An arginine on a helix of 4a-hydroxytetrahydrobiopterin dehydratase, from Aspergillus, offers a binder both a positive charge and a long arm to lean against. Our binder is a 63-residue miniprotein. Every structure here is computed, and each effect on binding comes from a calculated interface score rather than an experiment.

Here is the target: MASTNAAQWSEGTDHAEADPLLNTLLQQGWQLNDDANAIRKYFRFNTYTKVMDYANCIAIKSKRANHHSELTLKARSVTVLWTTHVPKGLSMKDLRMAEFCEMAAKEMVLAVEGGQEEECGPCGG

And here is the starting binder: GEPSNRRLRARFAPTVDPLVEAFVKYIIEKAAEAGLTDDQMERLLRNLNALVAGPDVQIELVN

This is the structural model for those sequences.
Amino acid sequence: MASTNAAQWSEGTDHAEADPLLNTLLQQGWQLNDDANAIRKYFRFNTYTKVMDYANCIAIKSKRANHHSELTLKARSVTVLWTTHVPKGLSMKDLRMAEFCEMAAKEMVLAVEGGQEEECGPCGG
Amino acid sequence: GEPSNRRLRARFAPTVDPLVEAFVKYIIEKAAEAGLTDDQMERLLRNLNALVAGPDVQIELVN
Repeated sequence: MASTNAAQWSEGTDHAEADPLLNTLLQQGWQLNDDANAIRKYFRFNTYTKVMDYANCIAIKSKRANHHSELTLKARSVTVLWTTHVPKGLSMKDLRMAEFCEMAAKEMVLAVEGGQEEECGPCGG
Repeated sequence: GEPSNRRLRARFAPTVDPLVEAFVKYIIEKAAEAGLTDDQMERLLRNLNALVAGPDVQIELVN
């Protein structure tokens, strides 16, 4: 019987290290995709400036870490997806980058913009 | 809390990625305008260092 919540780890991932971090990220609203080899989160911001500042934080970190996400930017949101292609699966790099994404949303964008992020349910696109 | 009298200052090596330099300068300028508390400034310093981690960018709080 396979667990529906079990991550498909990239080969070589230390599960003892990775499991607690993934559990924390899931509690913070990250979700595994159907194949359980990627994590994804939707972030809402109340201005386009915050969206772009957030995206630039992620882009800069990605470039310096040489590990890149899929980003979908809309006027009031950013959706971030992390996965590892080689070896295929969810890796510690994915988890650490998601951890950075949390810090950037909560502590970098909001600190300099002075605003509060409001979470909204599904909105028409 | 009270706005900090301190500000962030960055130094860049000649080899720095121009995108990193431009973004760090942008964030520092916005922080100077935001009226951040000492605690917020210290957290921003830690987070900027985490973002840019490397010898090509040196960021510090100054009076």

That arginine is the target's R64, which pairs with the binder's D56. Binder helices 1 and 2 lie across a patch that includes the target's I60, F100, M108 and V112. Each candidate is compared with the reference, the best design so far.

We begin with L to Q at position 36, a loop leucine resting against the target's A111. Predicted affinity falls. Glutamine finds no steady partner and the binder's A34 loses the target's V112, suggesting that a polar amide suits this nonpolar edge poorly.

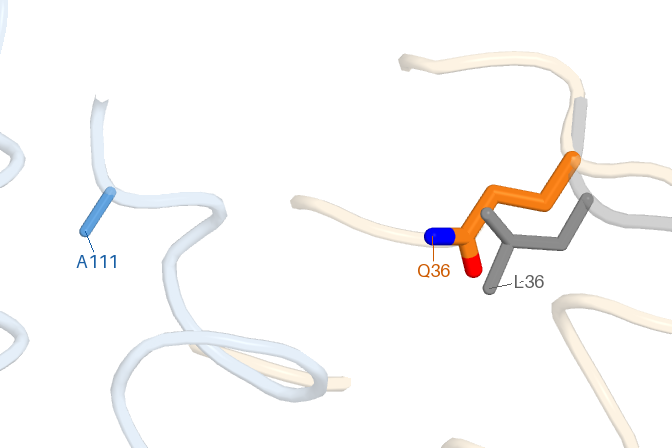
L to Q at position 36 beside target A111, with the old side chain gray, the new one orange and the target blue. These views use one predicted model apiece and draw its polar contacts as dashes; the description keeps to bonds found in a majority of the models.

Next is V to T at position 20, in helix 1, where valine touches the target's I60 and R64. The modelled interface improves greatly, and this becomes the reference. Threonine keeps both contacts and hydrogen-bonds to R64, while the binder's D17 gains a salt bridge to that arginine. The likely advantage is a hydroxyl added within valine's shape.

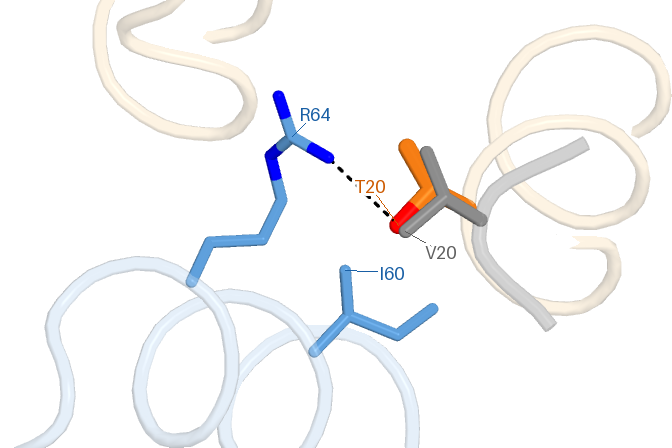
V to T at position 20, with target I60 and R64.

Now take two helix 1 substitutions, F to Y at position 23 and Y to R at position 26. The phenylalanine lies against the target's N56, C57 and I60, and the tyrosine touches and hydrogen-bonds to D53. This candidate is inferior by the score. Y23 bonds to the target's M108 backbone and R26 pairs with D53, but the binder's D17 and T20 both lose R64. That may outweigh the gains, though we cannot blame either substitution individually.

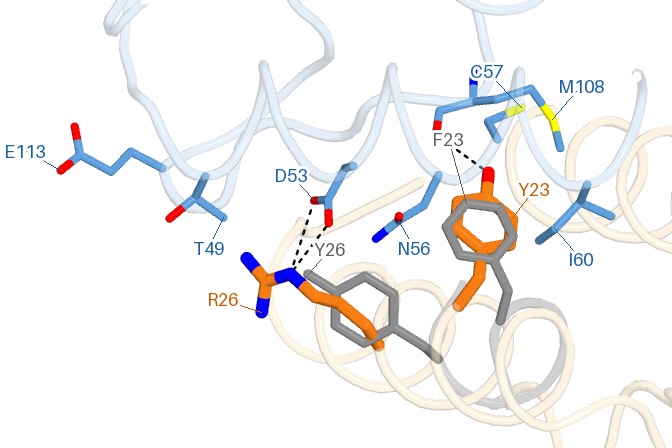
F to Y at position 23 and Y to R at position 26, with target D53, N56, C57, I60 and M108.

What about T to F at position 20, replacing the threonine that meets the target's I60 and R64? Predicted affinity drops steeply. The binder can no longer be placed reliably, probably because the ring is too bulky here.

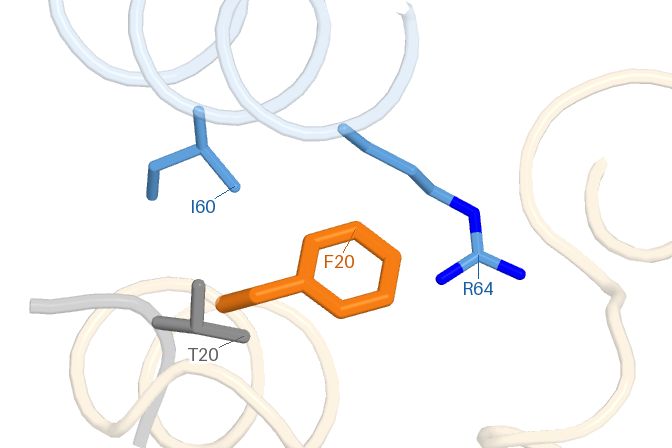
T to F at position 20, with target I60 and R64.

Farther along helix 1 we try A to Y at position 34, where alanine touches the target's V112. The modelled interface deteriorates badly. Tyrosine still reaches V112, but the binder's L36 and R43 lose their packing against A111 and E107, respectively. Perhaps the ring pushes its neighbors away.

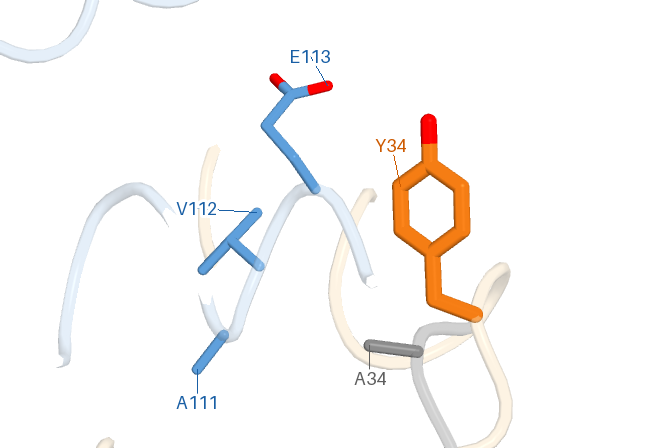
A to Y at position 34, with target A111, V112 and E113.

The next candidate combines F to L at position 23 with L to V at position 44. F23 covers the target's N56, C57 and I60, while L44, in helix 2, touches M108. By the score, the pair is far inferior. No dependable binding arrangement emerges. Shrinking both side chains may leave the interface underfilled, but their effects cannot be separated.

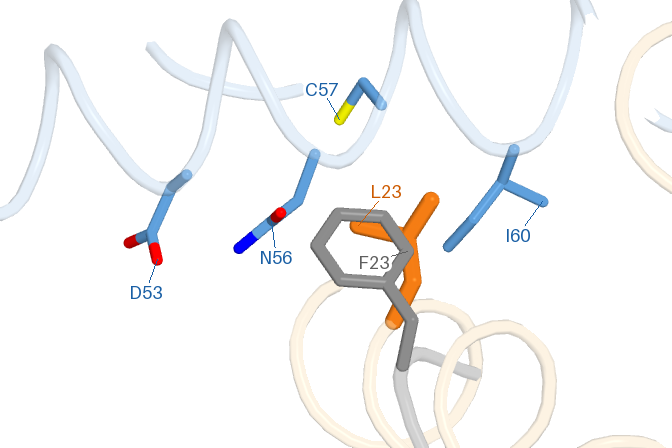
F to L at position 23, one of the paired substitutions, with target D53, N56, C57 and I60.

Consider Y to H at position 26, where tyrosine lies against the target's D53 and hydrogen-bonds to it. Predicted affinity falls sharply. Histidine preserves both interactions, so the local contacts do not explain this, although the binder's L36 and A50 lose their hold on A111 and F100.

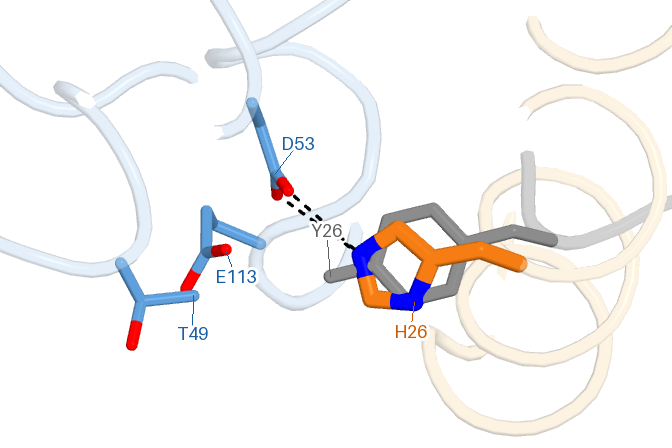
Y to H at position 26, with target T49, D53 and E113.

The same tyrosine, partner of the target's D53, is replaced in Y to Q at position 26. This candidate is much inferior by the score. Glutamine keeps the hydrogen bond but loses the packing. Together with histidine, it suggests that bonding to D53 is insufficient, and that tyrosine's size and shape matter.

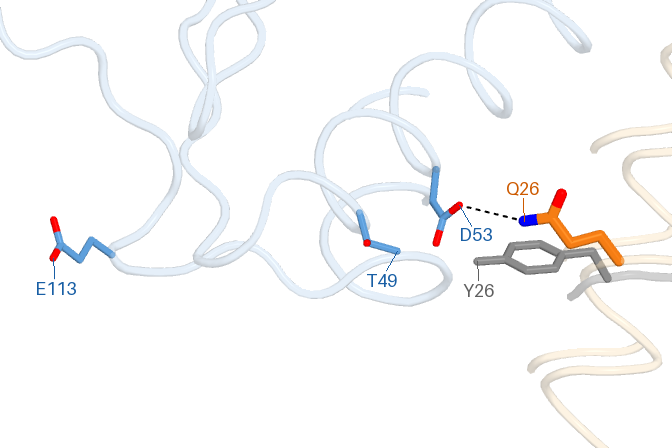
Y to Q at position 26, with target T49, D53 and E113.

In helix 2 we make L to I at position 51, where leucine nestles among the target's I60, K61 and F100. The modelled interface deteriorates severely. Isoleucine adds contacts with C57 and M108, yet the binder's K30, A34 and L36 lose interactions along the target's A111 to E113. Branching nearer the backbone may shift how the whole binder sits.

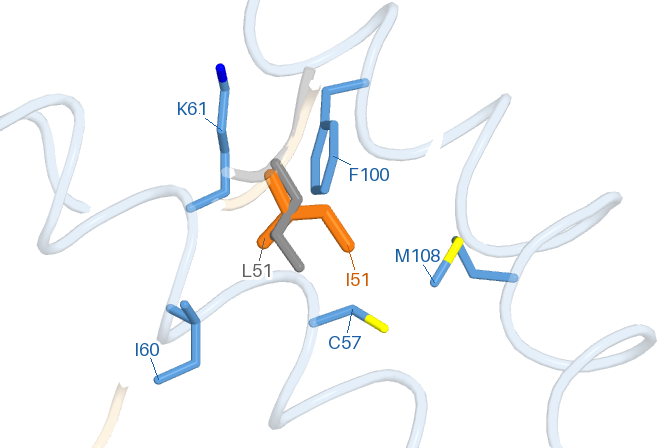
L to I at position 51, with target C57, I60, K61, F100 and M108.

Then comes L to M at position 44, whose leucine contacts the target's M108. Predicted affinity is essentially unchanged, and the reference stays. Methionine also reaches M108, presumably serving as a comparable hydrophobic filler, although the salt bridge from the binder's R43 to E107 disappears.

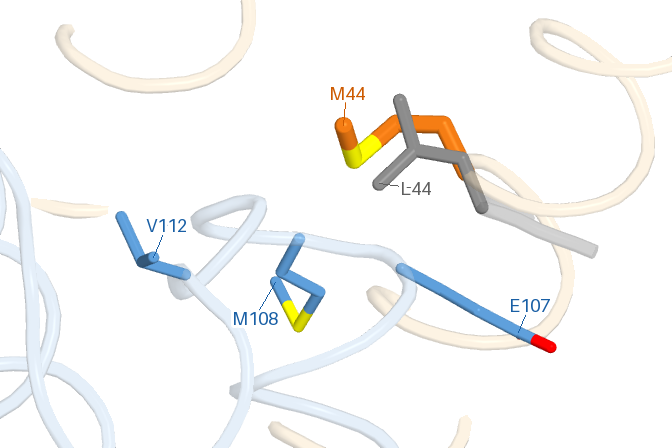
L to M at position 44, with target E107, M108 and V112.

Back in helix 1 is K to S at position 30. This lysine runs along the target's V112 and forms a salt bridge with E113. We see a large fall in predicted affinity. The model settles on no reliable placement, plausibly because serine has neither the reach nor the charge.

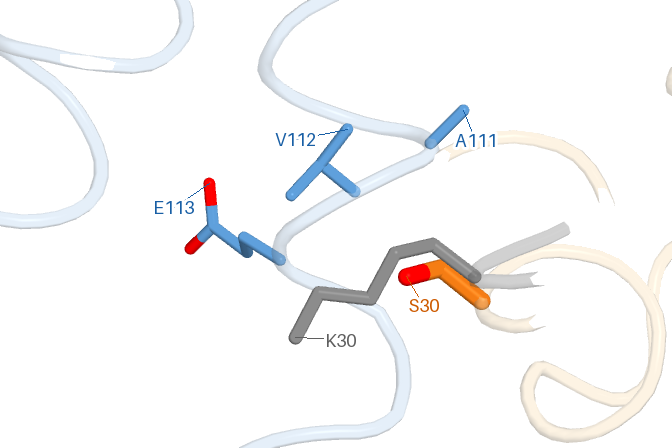
K to S at position 30, with target A111, V112 and E113.

With I to L at position 28, we alter a helix 1 residue that has no steady target contact. The candidate is far inferior by the score. Leucine has no partner either, but the binder's T20 loses its hydrogen bond to R64, and A34 leaves V112. An effect on the binder's own packing is possible, though the contacts cannot establish it.

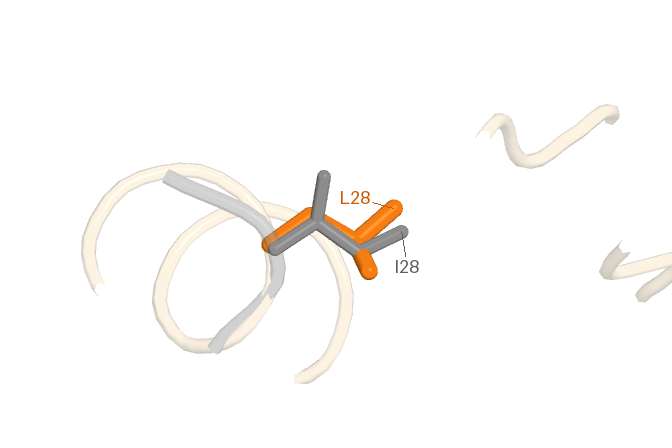
I to L at position 28, with no target residue near enough to draw.

Next we try T to M at position 20, giving up the threonine that touches the target's I60 and bonds to R64. The modelled interface deteriorates greatly. Methionine touches both residues, but the hydrogen bond is gone, as is the salt bridge from the binder's D17. Across all four residues tried here, compact size with a hydroxyl seems the best fit.

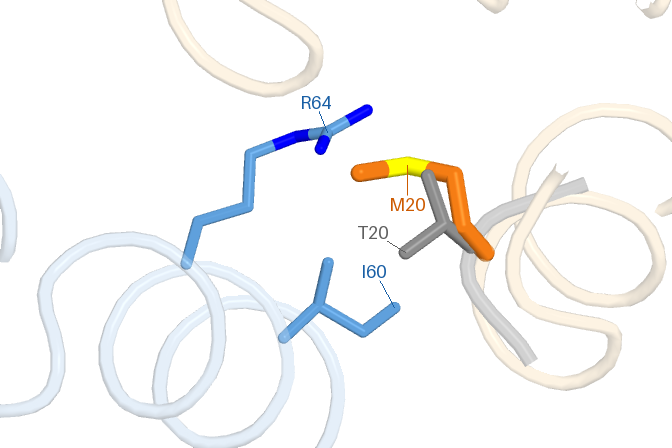
T to M at position 20, with target I60 and R64.

Two helix 2 substitutions follow, R to E at position 43 and L to F at position 48. The arginine pairs with the target's E107, and the leucine touches M108. Predicted affinity falls a long way. E43 puts negative charge beside E107, F48 still meets M108, and the binder's T20 loses R64. Repulsion and crowding are both plausible, and this pair cannot distinguish them.

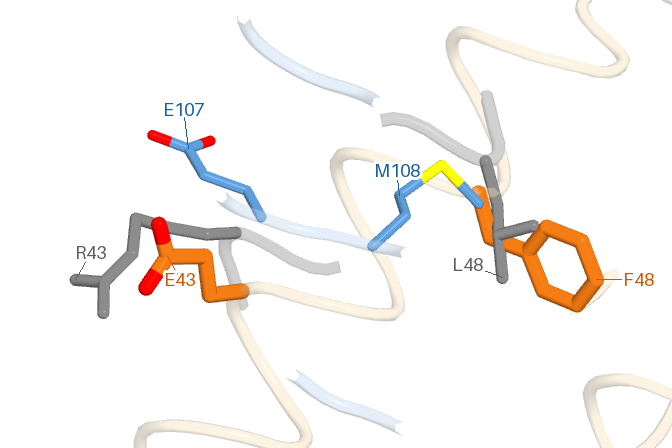
R to E at position 43 and L to F at position 48, with target E107 and M108.

Also in helix 2 is N to W at position 47, where asparagine hydrogen-bonds to the target's E107 and touches M108. This candidate is superior by the score and becomes the reference. Tryptophan spreads over C57, F100, M103, A104, E107 and M108. Nonpolar contact with this mostly hydrophobic patch apparently suits it better than an amide does, even though the binder's I27 and A34 lose V112.

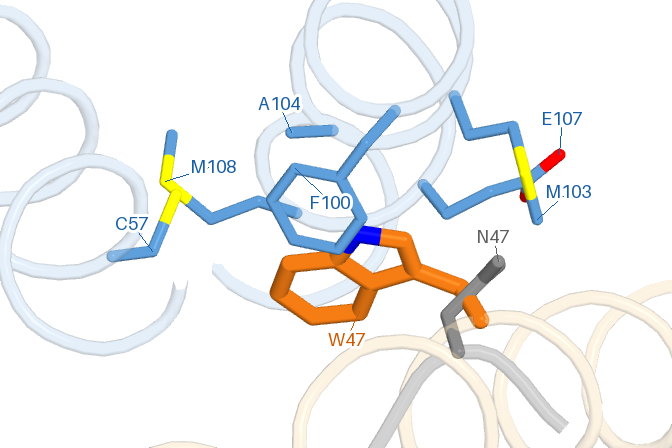
N to W at position 47, with target C57, F100, M103, A104, E107 and M108.

Now E to R at position 2 reverses the charge of a loop residue with no steady target contact. Predicted affinity holds about level, so the substitution is not kept. Arginine finds no partner either, which probably explains the indifference.

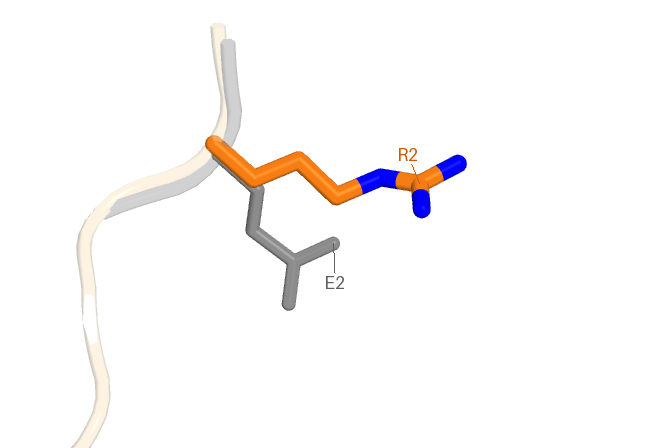
E to R at position 2, with no target residue near enough to draw.

In W to H at position 47, we replace the ring that spans the target's patch from C57 to M108. The modelled interface deteriorates sharply. Histidine retains those contacts except for C57, so coverage alone hardly explains it. Its more polar ring may be costly to bury here.

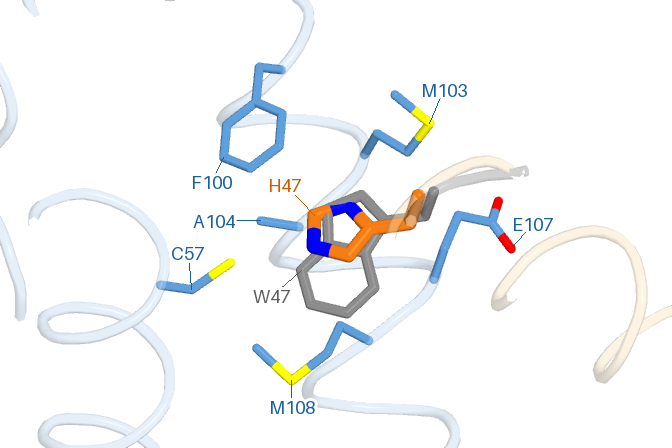
W to H at position 47, with target C57, F100, M103, A104, E107 and M108.

We then combine E to R at position 2 with W to A at position 47. The glutamate has no steady partner, while the tryptophan covers the patch around the target's M103 and M108. Predicted affinity rises, and both substitutions enter the reference. Alanine touches just M103 and M108, while the binder's A34 and L36 regain V112 and A111. Since R2 alone made little difference, alanine probably deserves the credit. Position 47 seems to prefer nonpolar character without needing bulk.

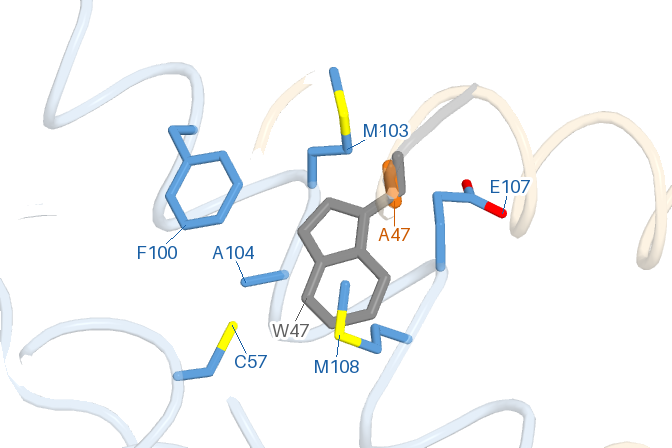
W to A at position 47, one of the paired substitutions, with target C57, F100, M103, A104, E107 and M108.

That is the best design overall, far superior to the start by the score and with a confidently modelled interface. It differs from the start at R2, T20 and A47.

Here is its sequence: GRPSNRRLRARFAPTVDPLTEAFVKYIIEKAAEAGLTDDQMERLLRALNALVAGPDVQIELVN

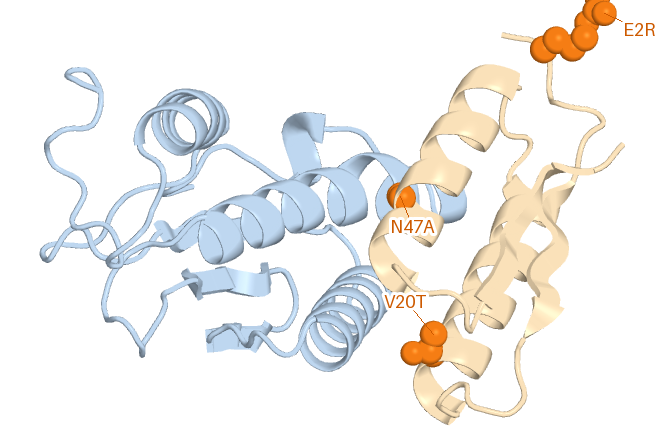
The final complex, with the target pale blue, the binder pale orange and side chains differing from the start as orange spheres.

So what does this target want? The predictions favor surrounding its R64 with polar partners: the binder's D17 and D56, the backbone of V52, and a compact threonine at position 20. On helix 1, they favor retaining F23 over the target's C57 and I60, Y26 against D53, and a long lysine at position 30 beside V112 and E113. A small A34 and a hydrophobic L36 complete that edge.

On helix 2, the predictions favor leucine at position 51 among the target's I60, K61 and F100. Near M108, they favor leucine or methionine at position 44 and a nonpolar residue at 47, with alanine the best tried. The binder's L48 also rests on M108 and its R43 pairs with E107, though these were only changed together.

The predictions argue against bulk at binder positions 20 and 34, polar side chains at 36 and 47, and probably negative charge facing the target's E107. They also caution that swapping leucine and isoleucine can be costly, even away from the interface, and that extra contacts at one position may come at the expense of the fit elsewhere.